Interviewer: The starting design is an 80-residue minibinder against a DUF3368 domain-containing protein from Synechococcales.

The target sequence is: MVIADAGPLIGLARIGCLDLLRALFGGVTITAVVAAEIGIDAEPDVCADRRPGASAIAKAREAGWLSIVEPTAVPDVEPLNPGVDSGERTTIALALHWQAAGAQVLVIVDDRCGRAEARSRRLPIIGTAALLVVAKQQQLIPACAPLMAALREEGNYLSDGLVAAVLAEVDEA

The starting binder is: GEKENRKIVRKLYDKAMKLFKKHLKKKGKDGAGKDIQQDLFFLFLWHSLKPYIEKVSKETGISEQNVVIRLITLFARENN

Modelled complex:
Amino acid sequence: MVIADAGPLIGLARIGCLDLLRALFGGVTITAVVAAEIGIDAEPDVCADRRPGASAIAKAREAGWLSIVEPTAVPDVEPLNPGVDSGERTTIALALHWQAAGAQVLVIVDDRCGRAEARSRRLPIIGTAALLVVAKQQQLIPACAPLMAALREEGNYLSDGLVAAVLAEVDEA
Amino acid sequence: GEKENRKIVRKLYDKAMKLFKKHLKKKGKDGAGKDIQQDLFFLFLWHSLKPYIEKVSKETGISEQNVVIRLITLFARENN
Repeated sequence: MVIADAGPLIGLARIGCLDLLRALFGGVTITAVVAAEIGIDAEPDVCADRRPGASAIAKAREAGWLSIVEPTAVPDVEPLNPGVDSGERTTIALALHWQAAGAQVLVIVDDRCGRAEARSRRLPIIGTAALLVVAKQQQLIPACAPLMAALREEGNYLSDGLVAAVLAEVDEA
Repeated sequence: GEKENRKIVRKLYDKAMKLFKKHLKKKGKDGAGKDIQQDLFFLFLWHSLKPYIEKVSKETGISEQNVVIRLITLFARENN
């Protein structure tokens, strides 16, 4: 079960790469808190506060490969580390809940605080930069460095150390 | 069954970690932070071990994606 934070999901959608999650994993799950941050769980006539890229995410939900978990299915788990926002908190709580129930989970998270919390919980994580490198290795995209630059221009957090390390693996550093 | 599948996946993980550690030394990244090493391990699985992942997937009936997730889970438990 692959669970995504809002930042990676919006970022991939805005650069036209949301379908990579379907291609690599068959699908993705988000919490209702993350869905609200993106603006895809509200009725179209009630919510005008959709973020850029939300249309692609809404289409992924309609196609059945993006799922939203109800708030009552997500336990309240106090973070171990400072700076974990509400979307990250619910994403990590859902991952812990499913892992305790015997599921295999992977958390897609880019932010330093969210990554630190997931690592403190010994959850398997992956960042968007590494996903783009895998997509290049799988010949789904021709290059990942321009897409990483586009993500940063759109405001996604990608650490310089992580970007440099993953680009070196594909000789795009 | 699941008990046999866990043994098959564990054997692949042990092989993958041995090869990954050699890969990190060859690239001069054996001192990289643990958060970066997890992303690098994920890349290593897809780049260097895909045929083995495919073989384990066929033997176990576990999807290739879920074989990778099981390997990353073992990494997270033992190296985070």

How does it sit?

Designer: Every structure and every effect on binding here is computed, not measured. The binder's second helix supplies much of the interface. Its D39 forms a salt bridge with target R115, while its F42, L43 and W46 cover a nonpolar patch that includes target F25, I126, V133 and V134. The third helix lies against target Q104, L106 and P124, and binder H23 and K29 reach target E169.

Interviewer: Each round changes the best binder so far, the parent. What does T73L do?

Designer: It is predicted to bind far worse. T73, on the third helix, only grazes target Q99, Q104, V105 and P124. Leucine rests on P124, and the backbone of binder K34 gains a hydrogen bond to target R119. Those contacts don't explain the drop, though a larger nonpolar group may suit this partly polar spot poorly.

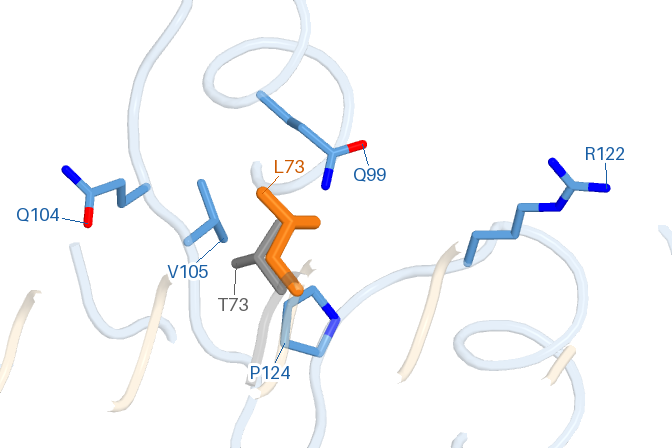
T73L near target Q99, Q104 and P124, with the old side chain gray, the new one orange and target residues blue. The close-ups each come from a single predicted structure, whose polar contacts are dashed; the discussion ignores those that don't recur across predictions.

Interviewer: What about H47Q, on the second helix?

Designer: It ranks about the same, so the parent stays. Histidine lies against target Q137, whereas glutamine hydrogen-bonds to the backbone of target E169, apparently an even trade.

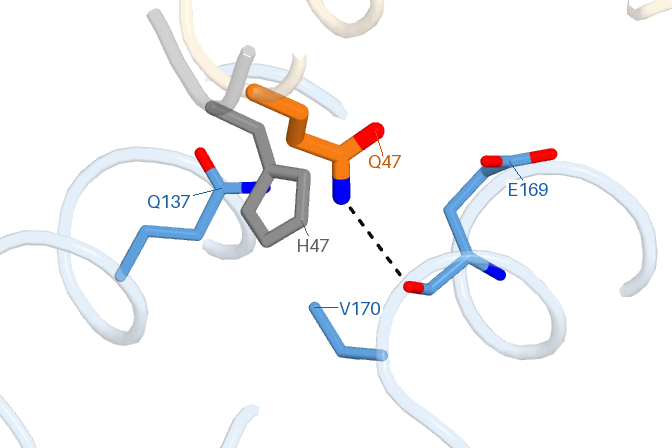
H47Q beside target Q137, E169 and V170.

Interviewer: And K50S together with I69L?

Designer: No real change is expected, and neither is kept. Binder position 50 has no lasting contact with either side chain, and leucine at 69 covers target Q104 and L106 as isoleucine does. Elsewhere, binder F42 reaches target L106 and binder T73 hydrogen-bonds to target Q104, while binder Q65 leaves target F25.

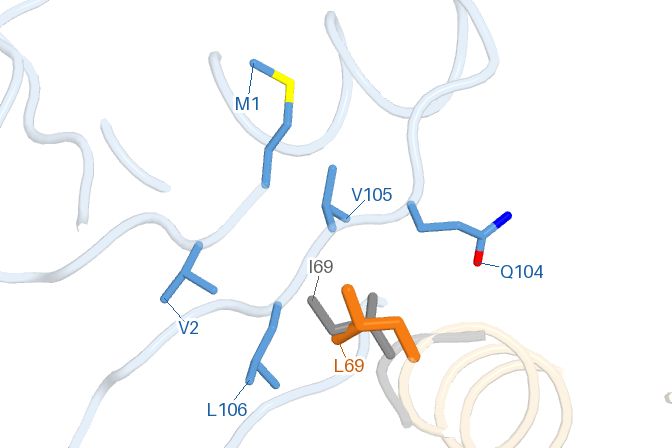
I69L with target Q104, V105 and L106.

Interviewer: How does D39L fare?

Designer: It is expected to hurt badly. Besides pairing with target R115, the aspartate hydrogen-bonds to the backbone of target G127 and touches A130 and L162. Leucine can make neither polar interaction, which is the likely cause, but the variant's placement is too uncertain to describe its contacts.

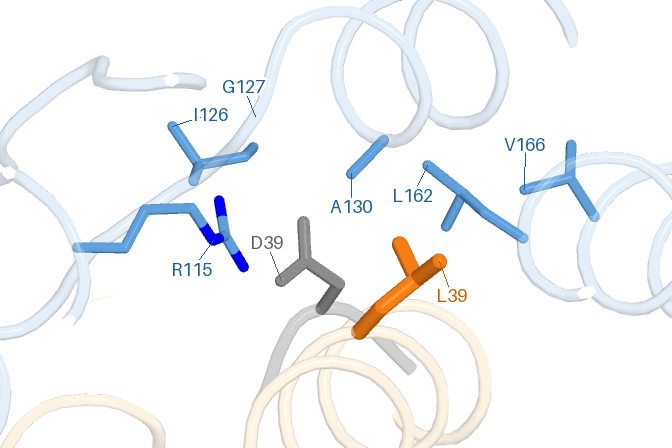
D39L among target R115, G127, A130 and L162.

Interviewer: What happens with K29L and L43A?

Designer: The pair is predicted to bind better, and this becomes the parent. In the binder's loop, K29 has a salt bridge to target E169 and a hydrogen bond to the backbone of A165. Leucine instead lies across target A165, A168 and E169. On the second helix, L43 touches target A130, V133, V166 and E169, while alanine keeps only V133.

Binder K27 also gains a salt bridge to target D171 and a hydrogen bond to the E169 backbone, although binder D39 and L40 lose some packing. The binder may be settling differently against this edge, but neither substitution can take the credit alone.

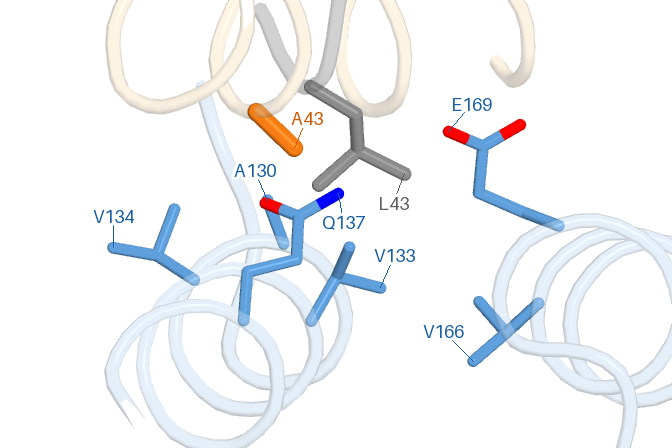
L43A facing target A130, V133, V166 and E169.

Interviewer: On that parent, what do D14K and Q65N do?

Designer: They leave the ranking about level and are set aside. Binder position 14 makes no persistent contact with either charge. On the third helix, Q65 leans on target F25, and the shorter asparagine exchanges that for a hydrogen bond to the backbone of target L24.

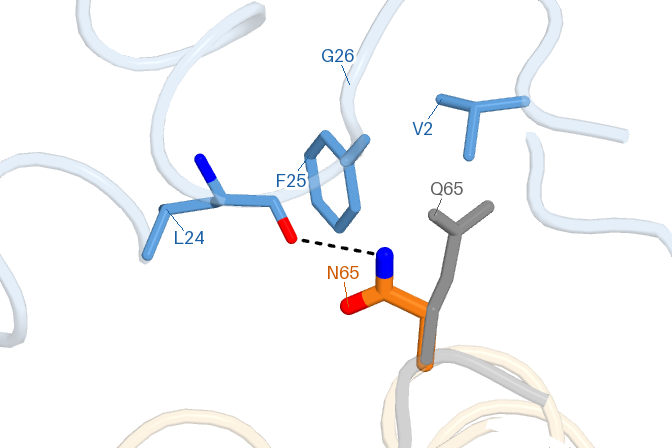
Q65N next to target L24 and F25.

Interviewer: How about D39S with H47E?

Designer: That is expected to be a much weaker binder. Serine loses the links to target R115 and G127 and only brushes the nearby surface. Glutamate at 47 gives up target Q137 and brings a negative charge close to target D171. A new salt bridge from binder D35 to target R119 evidently doesn't compensate. Losing D39 is a plausible cause, given D39L, but charge repulsion may contribute too.

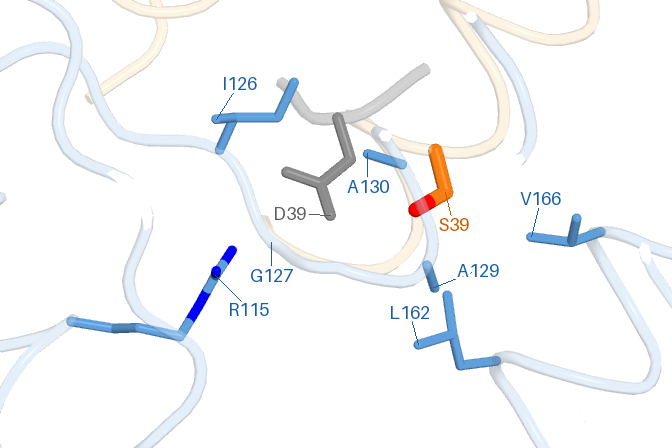
D39S with target R115, G127, A129 and A130.

Interviewer: And R77K, on the third helix?

Designer: It is predicted to bind about as well, and arginine stays. Either residue hydrogen-bonds to target R122 through its own backbone, which may be why the swap matters little.

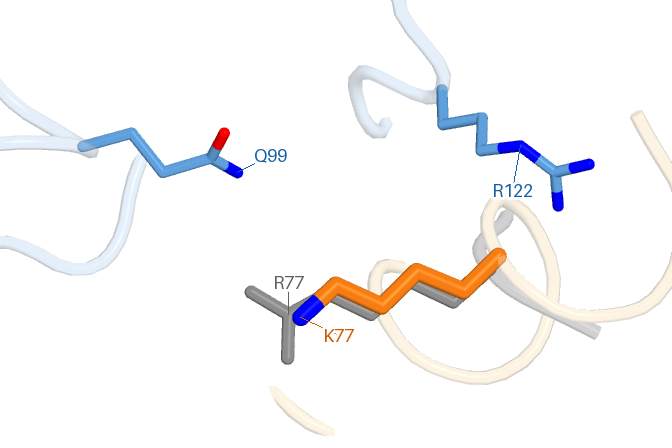
R77K near target Q99 and R122.

Interviewer: What does I36T do?

Designer: It is expected neither to help nor to hurt. Isoleucine, on the second helix, touches target G161 and L162, and the smaller, more polar threonine retains L162. The G161 contact seems dispensable, but the parent is unchanged.

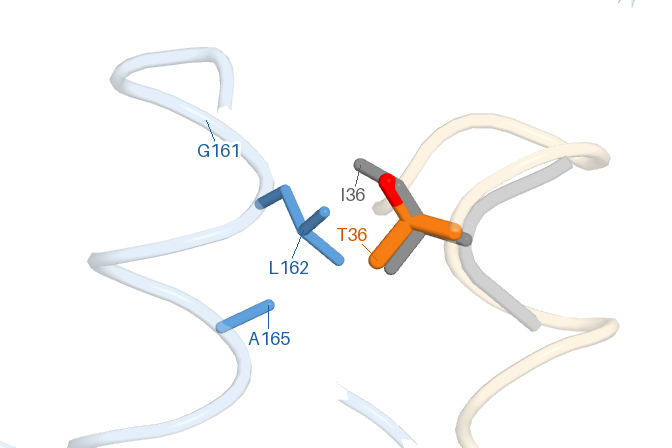
I36T beside target G161, L162 and A165.

Interviewer: And I36V combined with A43Y?

Designer: That ranks worse and is dropped. Valine keeps target L162, much as threonine does. Tyrosine extends beyond target V133 to Q137 and E169. Among other shifts, binder L29 loses target A168, and binder Q38 loses its hydrogen bond to the target I125 backbone. Since I36T is tolerated, the tyrosine's bulk is the likelier cause, though this round doesn't isolate it.

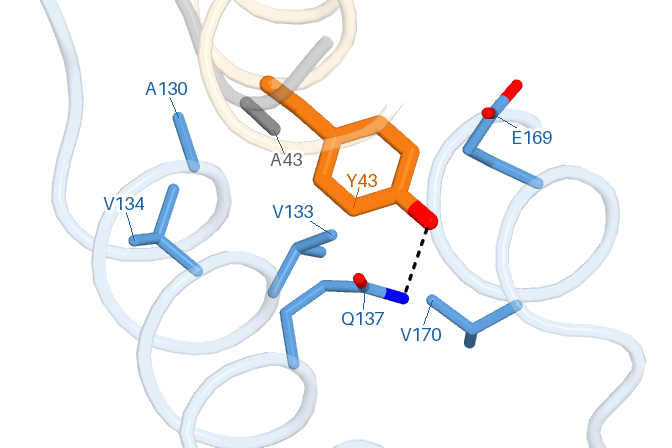
A43Y facing target V133, Q137 and E169.

Interviewer: How does I72M fare?

Designer: It is expected to help, and it carries forward into the parent. Isoleucine, on the third helix, sits against target P124, whereas methionine only skims P124, I125 and I126. The gains appear nearby, where binder Q38 packs against target I125 and binder A76 against target R122. A flexible, unbranched side chain may let those neighbours settle closer.

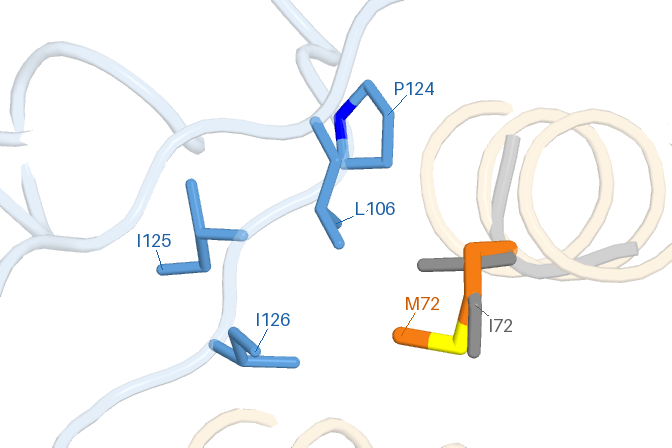
I72M alongside target P124, I125 and I126.

Interviewer: What about M72W at the same position?

Designer: It is predicted to bind far worse, so methionine stays. Tryptophan presses on target P124 and I125 and hydrogen-bonds to the I125 backbone. However, binder Q38 loses both its packing and its hydrogen bond there. Binder D35 also loses its backbone hydrogen bond to target R115, while gaining a salt bridge to R119. The large ring seems to make its own contacts at its neighbours' expense.

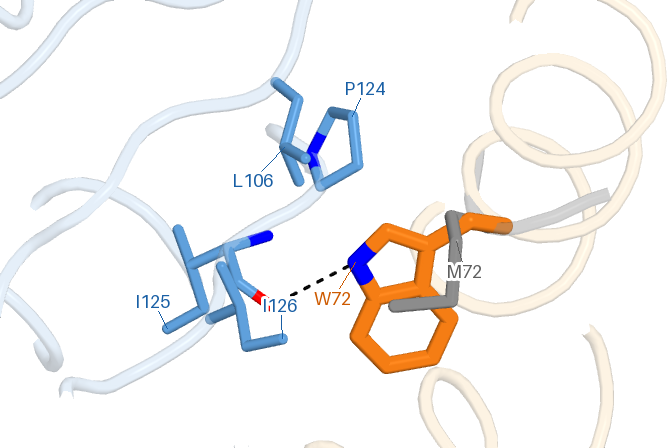
M72W alongside target L106, P124 and I125.

Interviewer: What comes of H47Y with R70Q?

Designer: The design ranks roughly level with the parent, and neither substitution is retained. Tyrosine lies on target Q137 as histidine does, and glutamine keeps arginine's contact with target Q104. That suggests the positive charge at binder position 70 isn't essential.

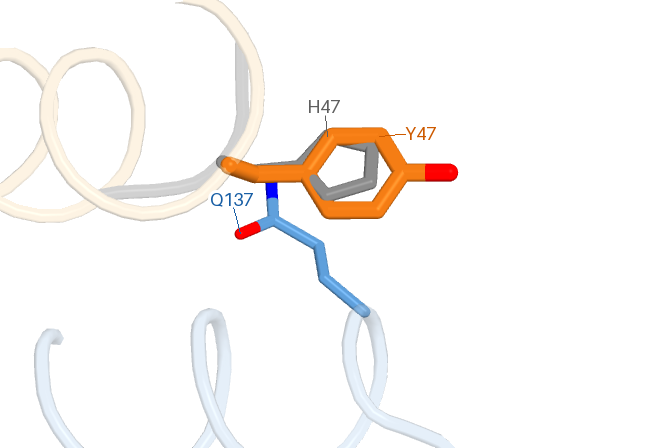
H47Y next to target Q137.

Interviewer: What does R77K do now that the parent carries M72?

Designer: Again, predicted binding hardly moves. In this parent, arginine makes only glancing contact with target Q99 and R122. With lysine, the backbone hydrogen bond to R122 returns without evident benefit, so R77 remains.

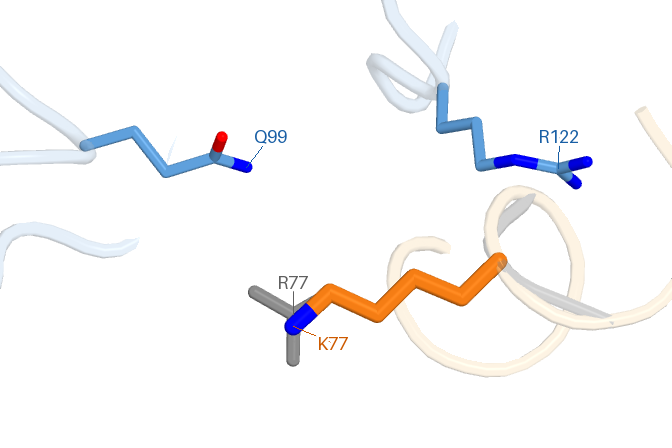
R77K with target Q99 and R122.

Interviewer: And D35S, on the second helix?

Designer: It is expected to be about as strong a binder, and isn't adopted. Serine replaces the salt bridge to target R115 with a hydrogen bond, keeping the backbone bond to R115 and the packing on R119. Binder Q65 also gains a hydrogen bond to the target F25 backbone. A neutral polar group appears sufficient at 35.

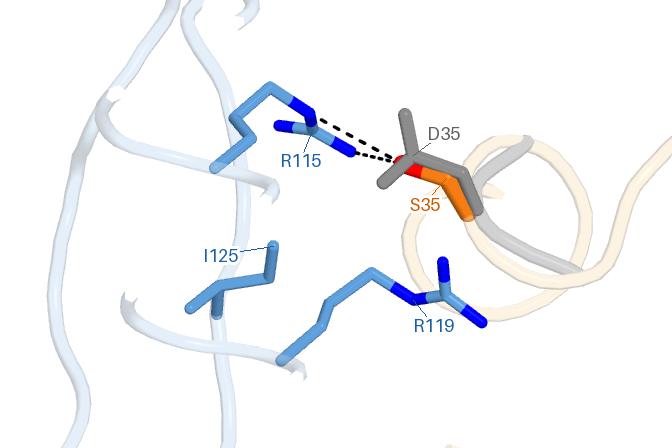
D35S near target R115, R119 and I125.

Interviewer: What about N80E, at the binder's C-terminus?

Designer: It ranks much the same and isn't kept. Asparagine hydrogen-bonds to target R119 and rests against it. Glutamate scarcely meets that arginine despite the opposite charge, and binder A76 loses its contact with target R122. These peripheral contacts seem to count for little.

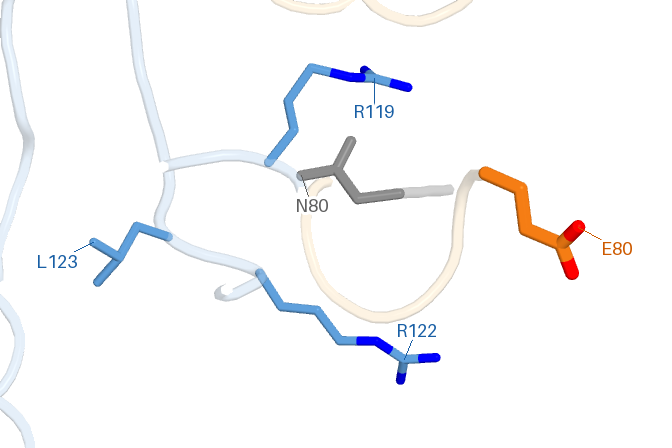
N80E beside target R119, R122 and L123.

Interviewer: Which design is best overall?

Designer: The one carrying K29L, L43A and I72M. It is predicted to bind far better than the start, and its interface is modelled with confidence.

Its sequence is: GEKENRKIVRKLYDKAMKLFKKHLKKKGLDGAGKDIQQDLFFAFLWHSLKPYIEKVSKETGISEQNVVIRLMTLFARENN

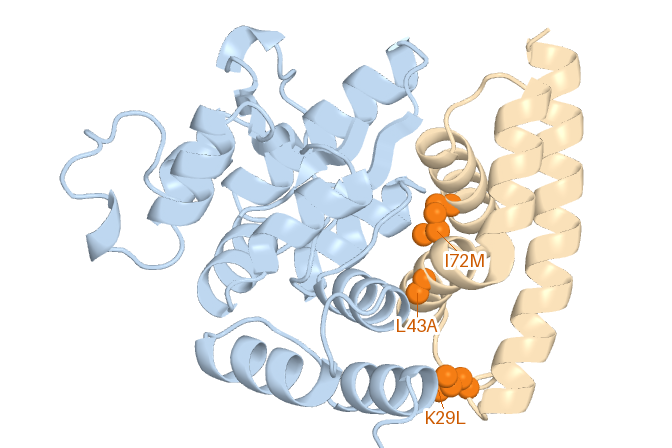
The final complex, with the target pale blue, the binder pale orange and the side chains changed by K29L, L43A and I72M as orange spheres.

Interviewer: So what does this target want from a binder?

Designer: The predictions favor aspartate at binder position 39, engaging target R115 and the G127 backbone, with binder Q38 bonded to the target I125 backbone. Binder F42 and W46 cover the nonpolar patch around target V134, though neither is varied here. Leucine at 29 and alanine at 43 are favored as a pair, with binder K27 reaching target D171. At 72, flexible methionine is preferred to isoleucine. Binder positions 35, 36, 65, 69, 70, 77 and 80 look tolerant of modest changes, and 47 accepts glutamine or tyrosine.

The predictions argue against replacing binder D39, or placing leucine at 73 or tryptophan at 72. With less certainty, because each comes with another substitution, they also disfavor tyrosine at 43 and a negative charge at 47 beside target D171.